The starting design is an antibody Fv that sits across helices, strands and loops of a bacterial nuclear transport factor 2 family protein.

Target: MQTTRDLTAIGETVHTYFEGMHLGDTARLRQAFHPQAFLFGYFNDAFCHDSLDAWMREVESTPKPAENGEPFDMRIVATDVTGRVATVKVAALYLGLRFTDYLTLAQFGERWQIVNKAYHHD

Starting design: VH: QVQLVQSGAEVKKPGASVKVSCKASGYTFLYHYMHWVRQAPGQGLEWMGRIAPVNGKTKYAPRLQDRVTMTRDTSTSTVYMELSSLRSEDTAVYYCARDFMFNRLDYWGQGTTVTVSS VL: DVVMTQSPLSLPVTLGQPASISCKSSQSLDPYSSFSAPHWFQQRPGQSPRRLIYKVSNRASGVPDRFSGSGSGTDFTLKISRVEAEDVGVYYCMQYFDYKITFGQGTRLEIK

The two are predicted to dock like this:
Amino acid sequence: MQTTRDLTAIGETVHTYFEGMHLGDTARLRQAFHPQAFLFGYFNDAFCHDSLDAWMREVESTPKPAENGEPFDMRIVATDVTGRVATVKVAALYLGLRFTDYLTLAQFGERWQIVNKAYHHD
Amino acid sequence: QVQLVQSGAEVKKPGASVKVSCKASGYTFLYHYMHWVRQAPGQGLEWMGRIAPVNGKTKYAPRLQDRVTMTRDTSTSTVYMELSSLRSEDTAVYYCARDFMFNRLDYWGQGTTVTVSS
Amino acid sequence: DVVMTQSPLSLPVTLGQPASISCKSSQSLDPYSSFSAPHWFQQRPGQSPRRLIYKVSNRASGVPDRFSGSGSGTDFTLKISRVEAEDVGVYYCMQYFDYKITFGQGTRLEIK
């Protein structure tokens, strides 16, 4: 079924994102994200607005969760697909903080890529 | 509460070395980089470099890279800054300050006065 | 390297009056990067610096609302709406870029 294939492909993209975050692996993160993707969110109650390139530079200069011995604890909470777009809610441990992500994905040919991440931490 | 407690004042002669410590408490030591910033009398703030506690990797200001060494001891949550071949112009207050993503230099140590005189 | 230029370097102010400090960066702030956004620090006489403003306009915890920050591109401003005696000290702007930290020269605020 087309919907089942879409859910599988979306899941693969989001798990690539999880691995990229945990490993601090910008190559994996760039595979999961569209090059024009943006990140919006709140950190310590301050609004943040970042391009993918700006975020990749920060990931390169930030401690890597796997190197710190942080457990891998990232999961999909919900997925909603309509046509060639989807939303995915994520719960993630990242650098000692509990994040909720709302990912927006779009289909480009056979690939699903994240075009927006909105985030908040506990 | 976050605290950064530095070692006491030092008086040194030109050509000697000094090693200043900064003991961190009240947060996860490995998740924050530590920077060192100095201030000569009557002068502004000068960034010296930073250390990543998790792996000990450092980045130094180019002007100081031949004379500065930063280390850490993860078992005591302490970072160290050593400055060698001291000159009178190194007379300053030396500060440690922590860094995590958007929380750049949000907490500072009390400062350590280093006086270099003959 | 990034250069941060402050103006004025000396700022005498009457109690209760506003104060404004300018900081100009040699490198334009990327509007799509929160990580390199300038910060402001206060150093009272005999004390360590403390963070006042982070990411251009966000007040740090415990900082009174009479302090505000603004700016974009290369031009940034710290304002104190009504100067109080406790505001005496030196104010620094700072930019983080590619692991490096650069401070402005400092602005000495004094009560005249």

All structures here are predicted, and each outcome reflects a computed assessment of the interface, not a measurement. Numbering is sequential along each chain, and binder residues are marked VH or VL.

VL Tyr32 and VL Ser34 hydrogen-bond to the target strand from His49 to Ser51, while VL Phe35 lies against the neighbouring helix. VH Arg104 pairs with Glu58 on that helix, and VH Phe100 and VH Phe102 meet the target's Phe43. Further along, VH Tyr31 and VH Tyr33 engage the stretch from Ser61 to Glu70.

## VL S34Y

The VL S34Y mutant is predicted to bind worse than the start. The serine fits against Cys48 and hydrogen-bonds to Asp50 and the His49 backbone. Tyrosine is probably too bulky here, though the mutant cannot be placed reliably enough to tell.

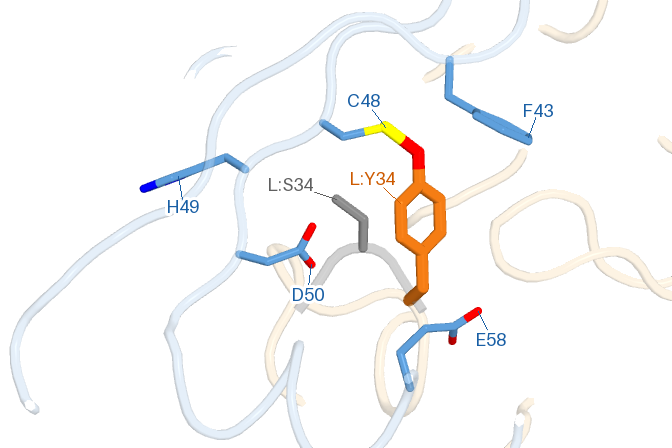
VL S34Y near Cys48, His49 and Asp50, with the old side chain gray, the new one orange and target residues blue. These views use one predicted model apiece and draw its polar contacts as dashes; only those that persist from model to model count as bonds in the text.

## VH F100V, F102A and R104H

Together, VH F100V, F102A and R104H bring a predicted loss. They remove both rings from Phe43 and take away the arginine that pairs with Glu58. The resulting pose is uncertain, but reduced hydrophobic cover and a lost charge pair are plausible causes.

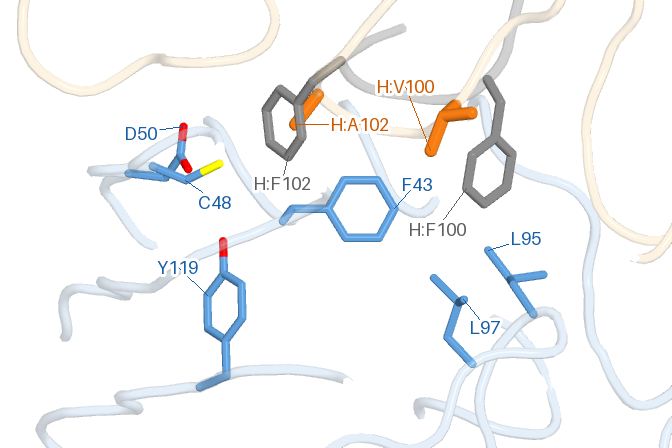
VH F102A and F100V, with target Phe43, Cys48 and Leu95.

## VH Y31F and Y33S, VL F35K

Predicted affinity falls with VH Y31F, VH Y33S and VL F35K. The first deletes the hydroxyl suited to bonding with Glu70, the second removes a ring from Ser61 and Pro63, and the third puts a charge where a ring meets Ala54 and Trp55. Any of these could matter, and no dependable pose emerges.

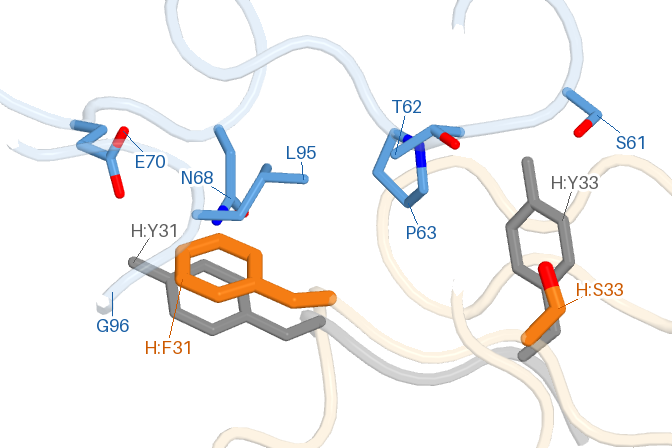
VH Y31F and Y33S beside target Ser61, Pro63, Asn68 and Glu70.

## VH F100L, VL S33R and F35Y

Combining VH F100L with VL S33R and F35Y makes a poorer predicted binder, with no clear placement. Two of the mutations alter side chains resting on Phe43 and the helix. VL Ser33 only grazes the target, but an arginine there might be repelled by nearby Arg57.

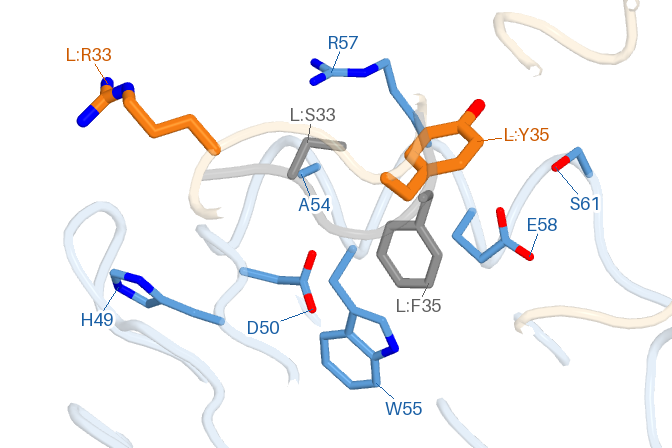
VL F35Y and S33R overlaid on the incumbent's pose, near target Asp50, Ala54 and Arg57.

## VH Y31F and Y33N, VL S33K

The set VH Y31F, VH Y33N and VL S33K is predicted to be harmful, so the start remains the incumbent. Again the hydroxyl facing Glu70 and the ring on Pro63 go, and a positive charge arrives near Arg57. Without a trustworthy pose, these are only suspects.

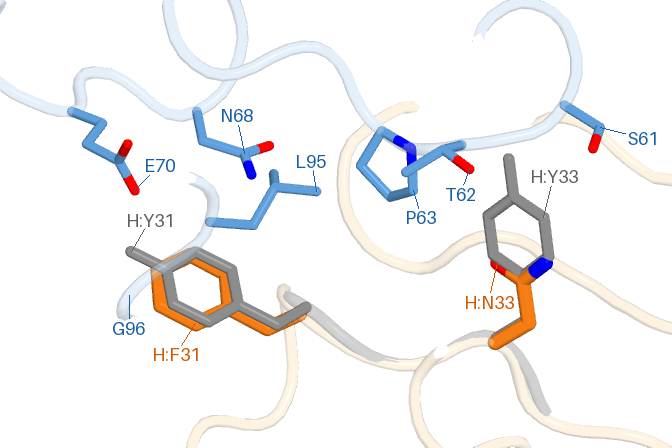
VH Y31F and Y33N superimposed on the incumbent's pose, with target Ser61, Pro63 and Glu70.

## VL S33D

On its own, VL S33D delivers a large predicted gain. Where serine hardly reaches the target, aspartate rests on Ala54 and forms a salt bridge with Arg57, taking over from VL Asp30. That pairing apparently outweighs having the negative Asp50 close by.

Contacts also appear elsewhere: VH Tyr33 meets Thr62, VH Met101 meets Phe43, and VL Tyr96 hydrogen-bonds to Ser61. This mutant becomes the incumbent.

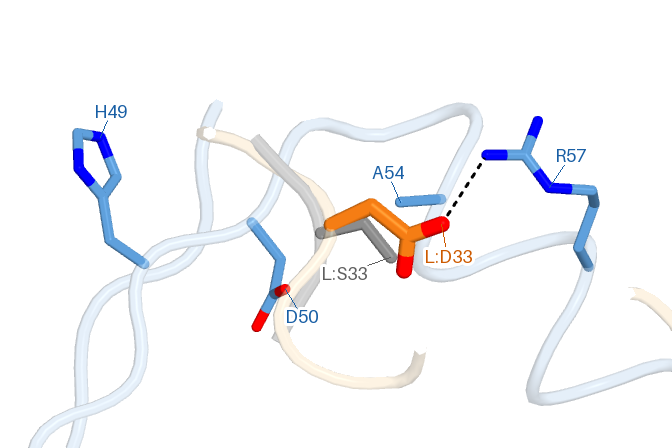
VL S33D among target His49, Asp50, Ala54 and Arg57.

## VH R104N, VL S34T and F35Y

With VH R104N, VL S34T and VL F35Y, predicted affinity falls sharply. Both VL positions keep their contacts, but the short, neutral asparagine gives up the salt bridge to Glu58. That is the likeliest cause, although VH Phe100 also leaves Leu95 and VL Lys55 loses its bond to the Phe47 backbone.

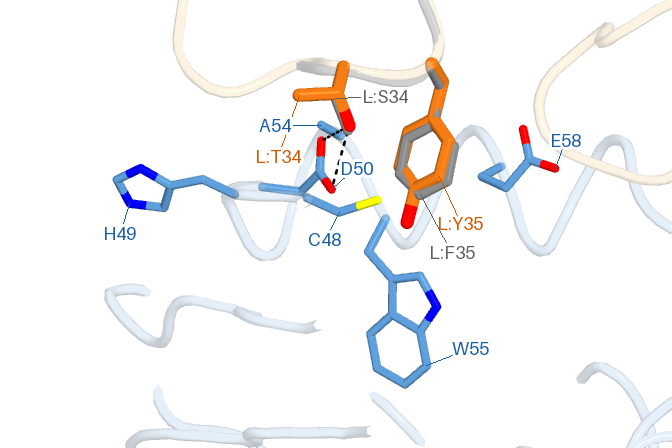
VL F35Y and S34T, with target Asp50, Ala54, Trp55 and Glu58.

## VH Y33R and F100L, VL S34G

The mutant carrying VH Y33R, VH F100L and VL S34G is predicted to bind worse than the incumbent. Arginine keeps the bond to the Ser61 backbone but not the packing against Thr62 and Pro63. Leucine loses touch with Leu97, and glycine makes none of the serine's bonds to Asp50. The whole Fv shifts too, making blame hard to assign.

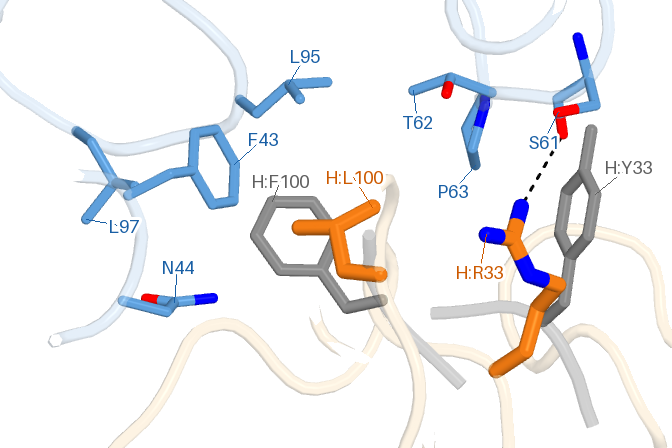
VH F100L and Y33R near target Phe43, Ser61, Pro63 and Leu95.

## VH Y33N, F100L and M101R

Predicted affinity rises with VH Y33N, F100L and M101R, and all three are carried forward. Methionine touches only Phe43, whereas arginine extends along Thr62, Tyr94 and Leu95, forming a salt bridge with Glu58 and a hydrogen bond with Tyr94.

Asparagine preserves the Ser61 backbone bond and the Pro63 contact, while leucine has no stable partner. The arginine therefore looks like the main contributor, though no mutant isolates it.

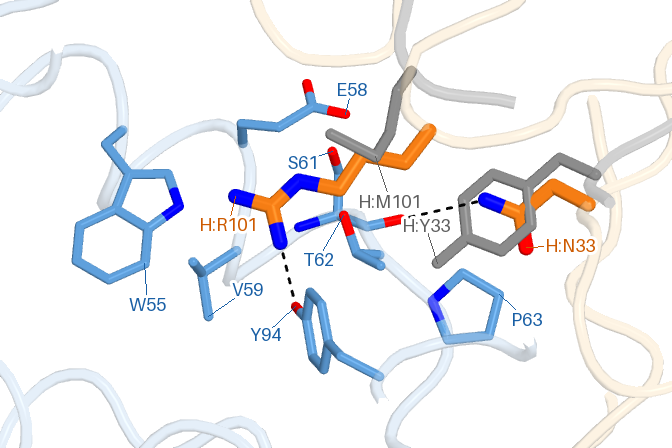
VH M101R and Y33N, with target Glu58, Ser61, Pro63 and Tyr94.

## VH N103H, VL D33L and F35Y

A large predicted loss follows from VH N103H, VL D33L and VL F35Y. In the incumbent, VH Asn103 hydrogen-bonds to Asn44, VL Asp33 pairs with Arg57, and VL Phe35 lies on the helix. The mutant's placement is unresolved, but leucine cannot form that salt bridge, which probably explains part of the drop.

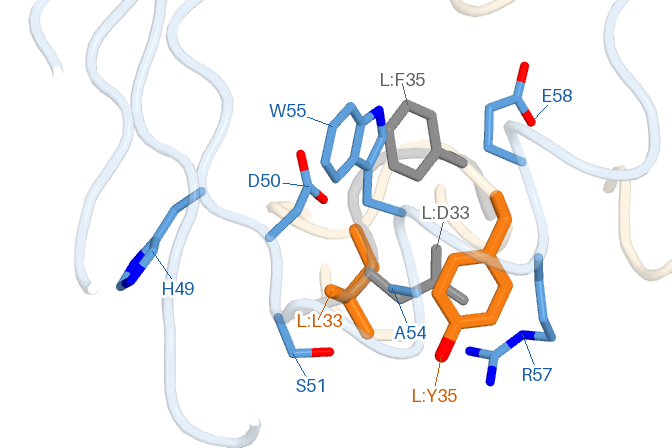
VL F35Y and D33L laid over the incumbent's pose, beside target Asp50, Ala54 and Arg57.

## VH F102M and R104Y, VL Y32H

VH F102M, VH R104Y and VL Y32H yield a poorer predicted binder. Methionine lets go of Phe43, and tyrosine merely brushes Glu58 where there was a salt bridge. Histidine retains the Ser51 backbone bond and the Phe38 contact but no longer leans on His49. New contacts, including a bond from VL Tyr99 to Glu60, seem not to compensate.

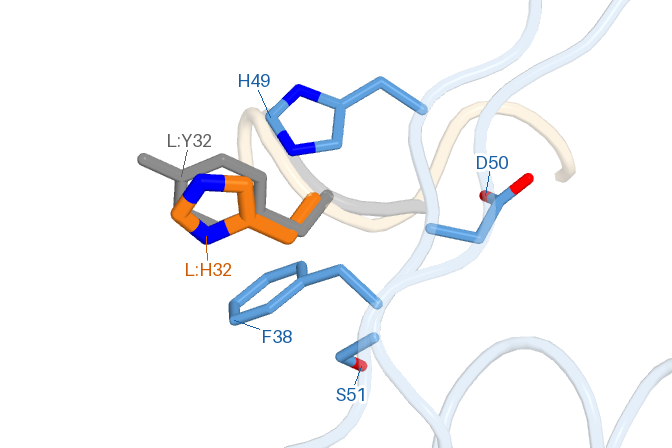
VL Y32H next to target Phe38, His49, Asp50 and Ser51.

## VL P31S, Y32H and N58G

As a group, VL P31S, Y32H and N58G are predicted to be harmful. VL position 31 stays marginal, histidine keeps the tyrosine's partners, and glycine gives up a contact with Ala46. Elsewhere, a bond to Tyr94 breaks while the one to Phe47 returns. These modest changes do not clearly explain the result.

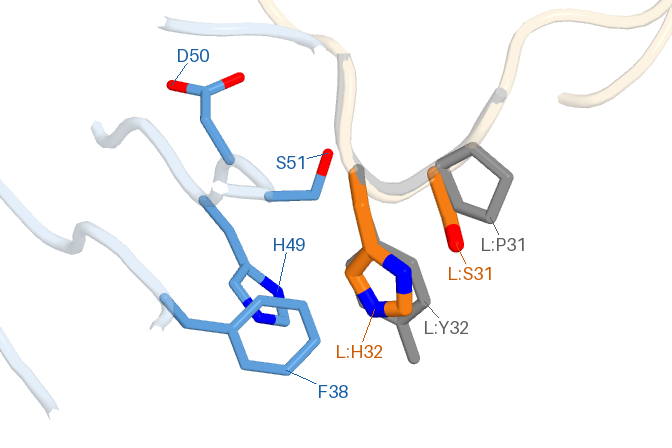
VL Y32H and P31S, with target Phe38, His49 and Ser51.

## VH H32W, N33L and R104I

With VH H32W, N33L and R104I, the Fv is predicted to bind far worse. Tryptophan, like histidine, only skims Pro63. Leucine drops the Ser61 backbone bond, isoleucine drops the Glu58 salt bridge, and VH Arg101 loses its bond to Tyr94. Hydrophobic side chains seem poor substitutes at these polar sites.

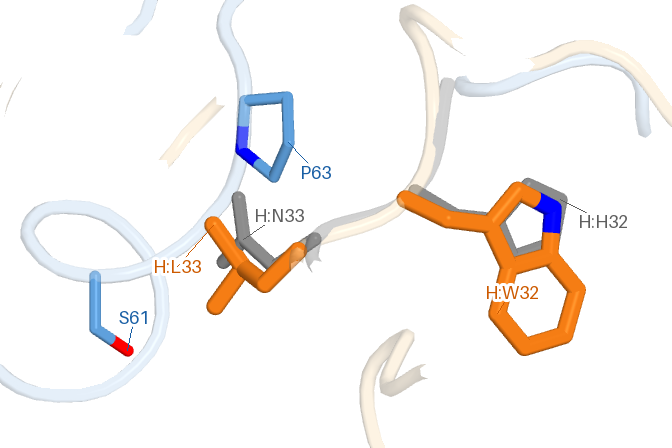
VH N33L and H32W beside target Ser61 and Pro63.

## VH L30T and H32Y, VL Y96R

VH L30T, VH H32Y and VL Y96R produce a predicted gain, and all are kept. Threonine turns simple packing against Asn68 into hydrogen bonding, while VH position 32 remains peripheral. The new arginine trades a bond to Ser61 for a salt bridge with Glu58, and VH Arg101 switches to bonding with Tyr119. Better polar pairing at Asn68, Glu58 or both may be responsible.

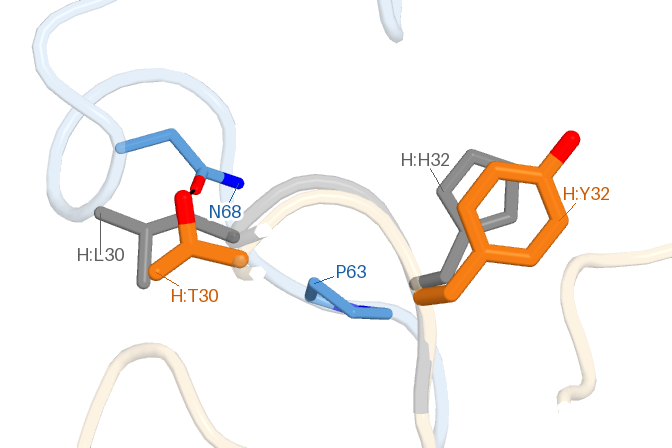
VH L30T and H32Y near target Pro63 and Asn68.

## The resulting design and its lessons

The best design combines VH L30T, H32Y, Y33N, F100L and M101R with VL S33D and Y96R. It has a confidently modelled interface and is predicted to bind far better than the start.

Final design: VH: QVQLVQSGAEVKKPGASVKVSCKASGYTFTYYNMHWVRQAPGQGLEWMGRIAPVNGKTKYAPRLQDRVTMTRDTSTSTVYMELSSLRSEDTAVYYCARDLRFNRLDYWGQGTTVTVSS VL: DVVMTQSPLSLPVTLGQPASISCKSSQSLDPYDSFSAPHWFQQRPGQSPRRLIYKVSNRASGVPDRFSGSGSGTDFTLKISRVEAEDVGVYYCMQRFDYKITFGQGTRLEIK

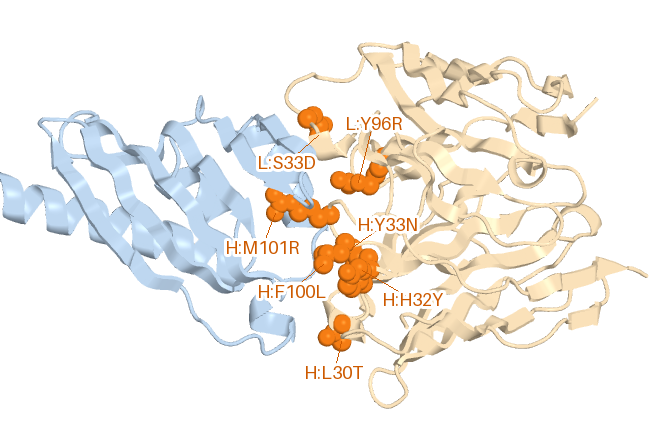
The final complex, with the target pale blue, the binder pale orange and side chains that differ from the start as orange spheres.

The predictions favor matching the charges on the target's helix: aspartate at VL 33 for Arg57, and arginines at VH 104 and VL 96 for Glu58. Only the aspartate's benefit is isolated, but every mutant replacing VH Arg104 is a predicted loss.

Around these charges, they favor compact hydrogen-bonding side chains: VL Ser34 for Asp50, VH Asn33 for the Ser61 backbone, and VH Thr30 for Asn68. The longer VH Arg101 reaches Tyr119. Aromatic rings supply much of the packing, with VH Tyr31 on Leu95, VH Phe102 on Phe43, VL Tyr32 on Phe38 and VL Phe35 on the helix. The ring at VH 100 appears dispensable in this setting.

The predictions argue against a bulky residue at VL 34. More tentatively, since the evidence comes from combined mutations, they disfavor a positive or hydrophobic residue at VL 33, tyrosine or lysine at VL 35, and nonpolar replacements for the side chains that bond to Glu58, Ser61 and Glu70.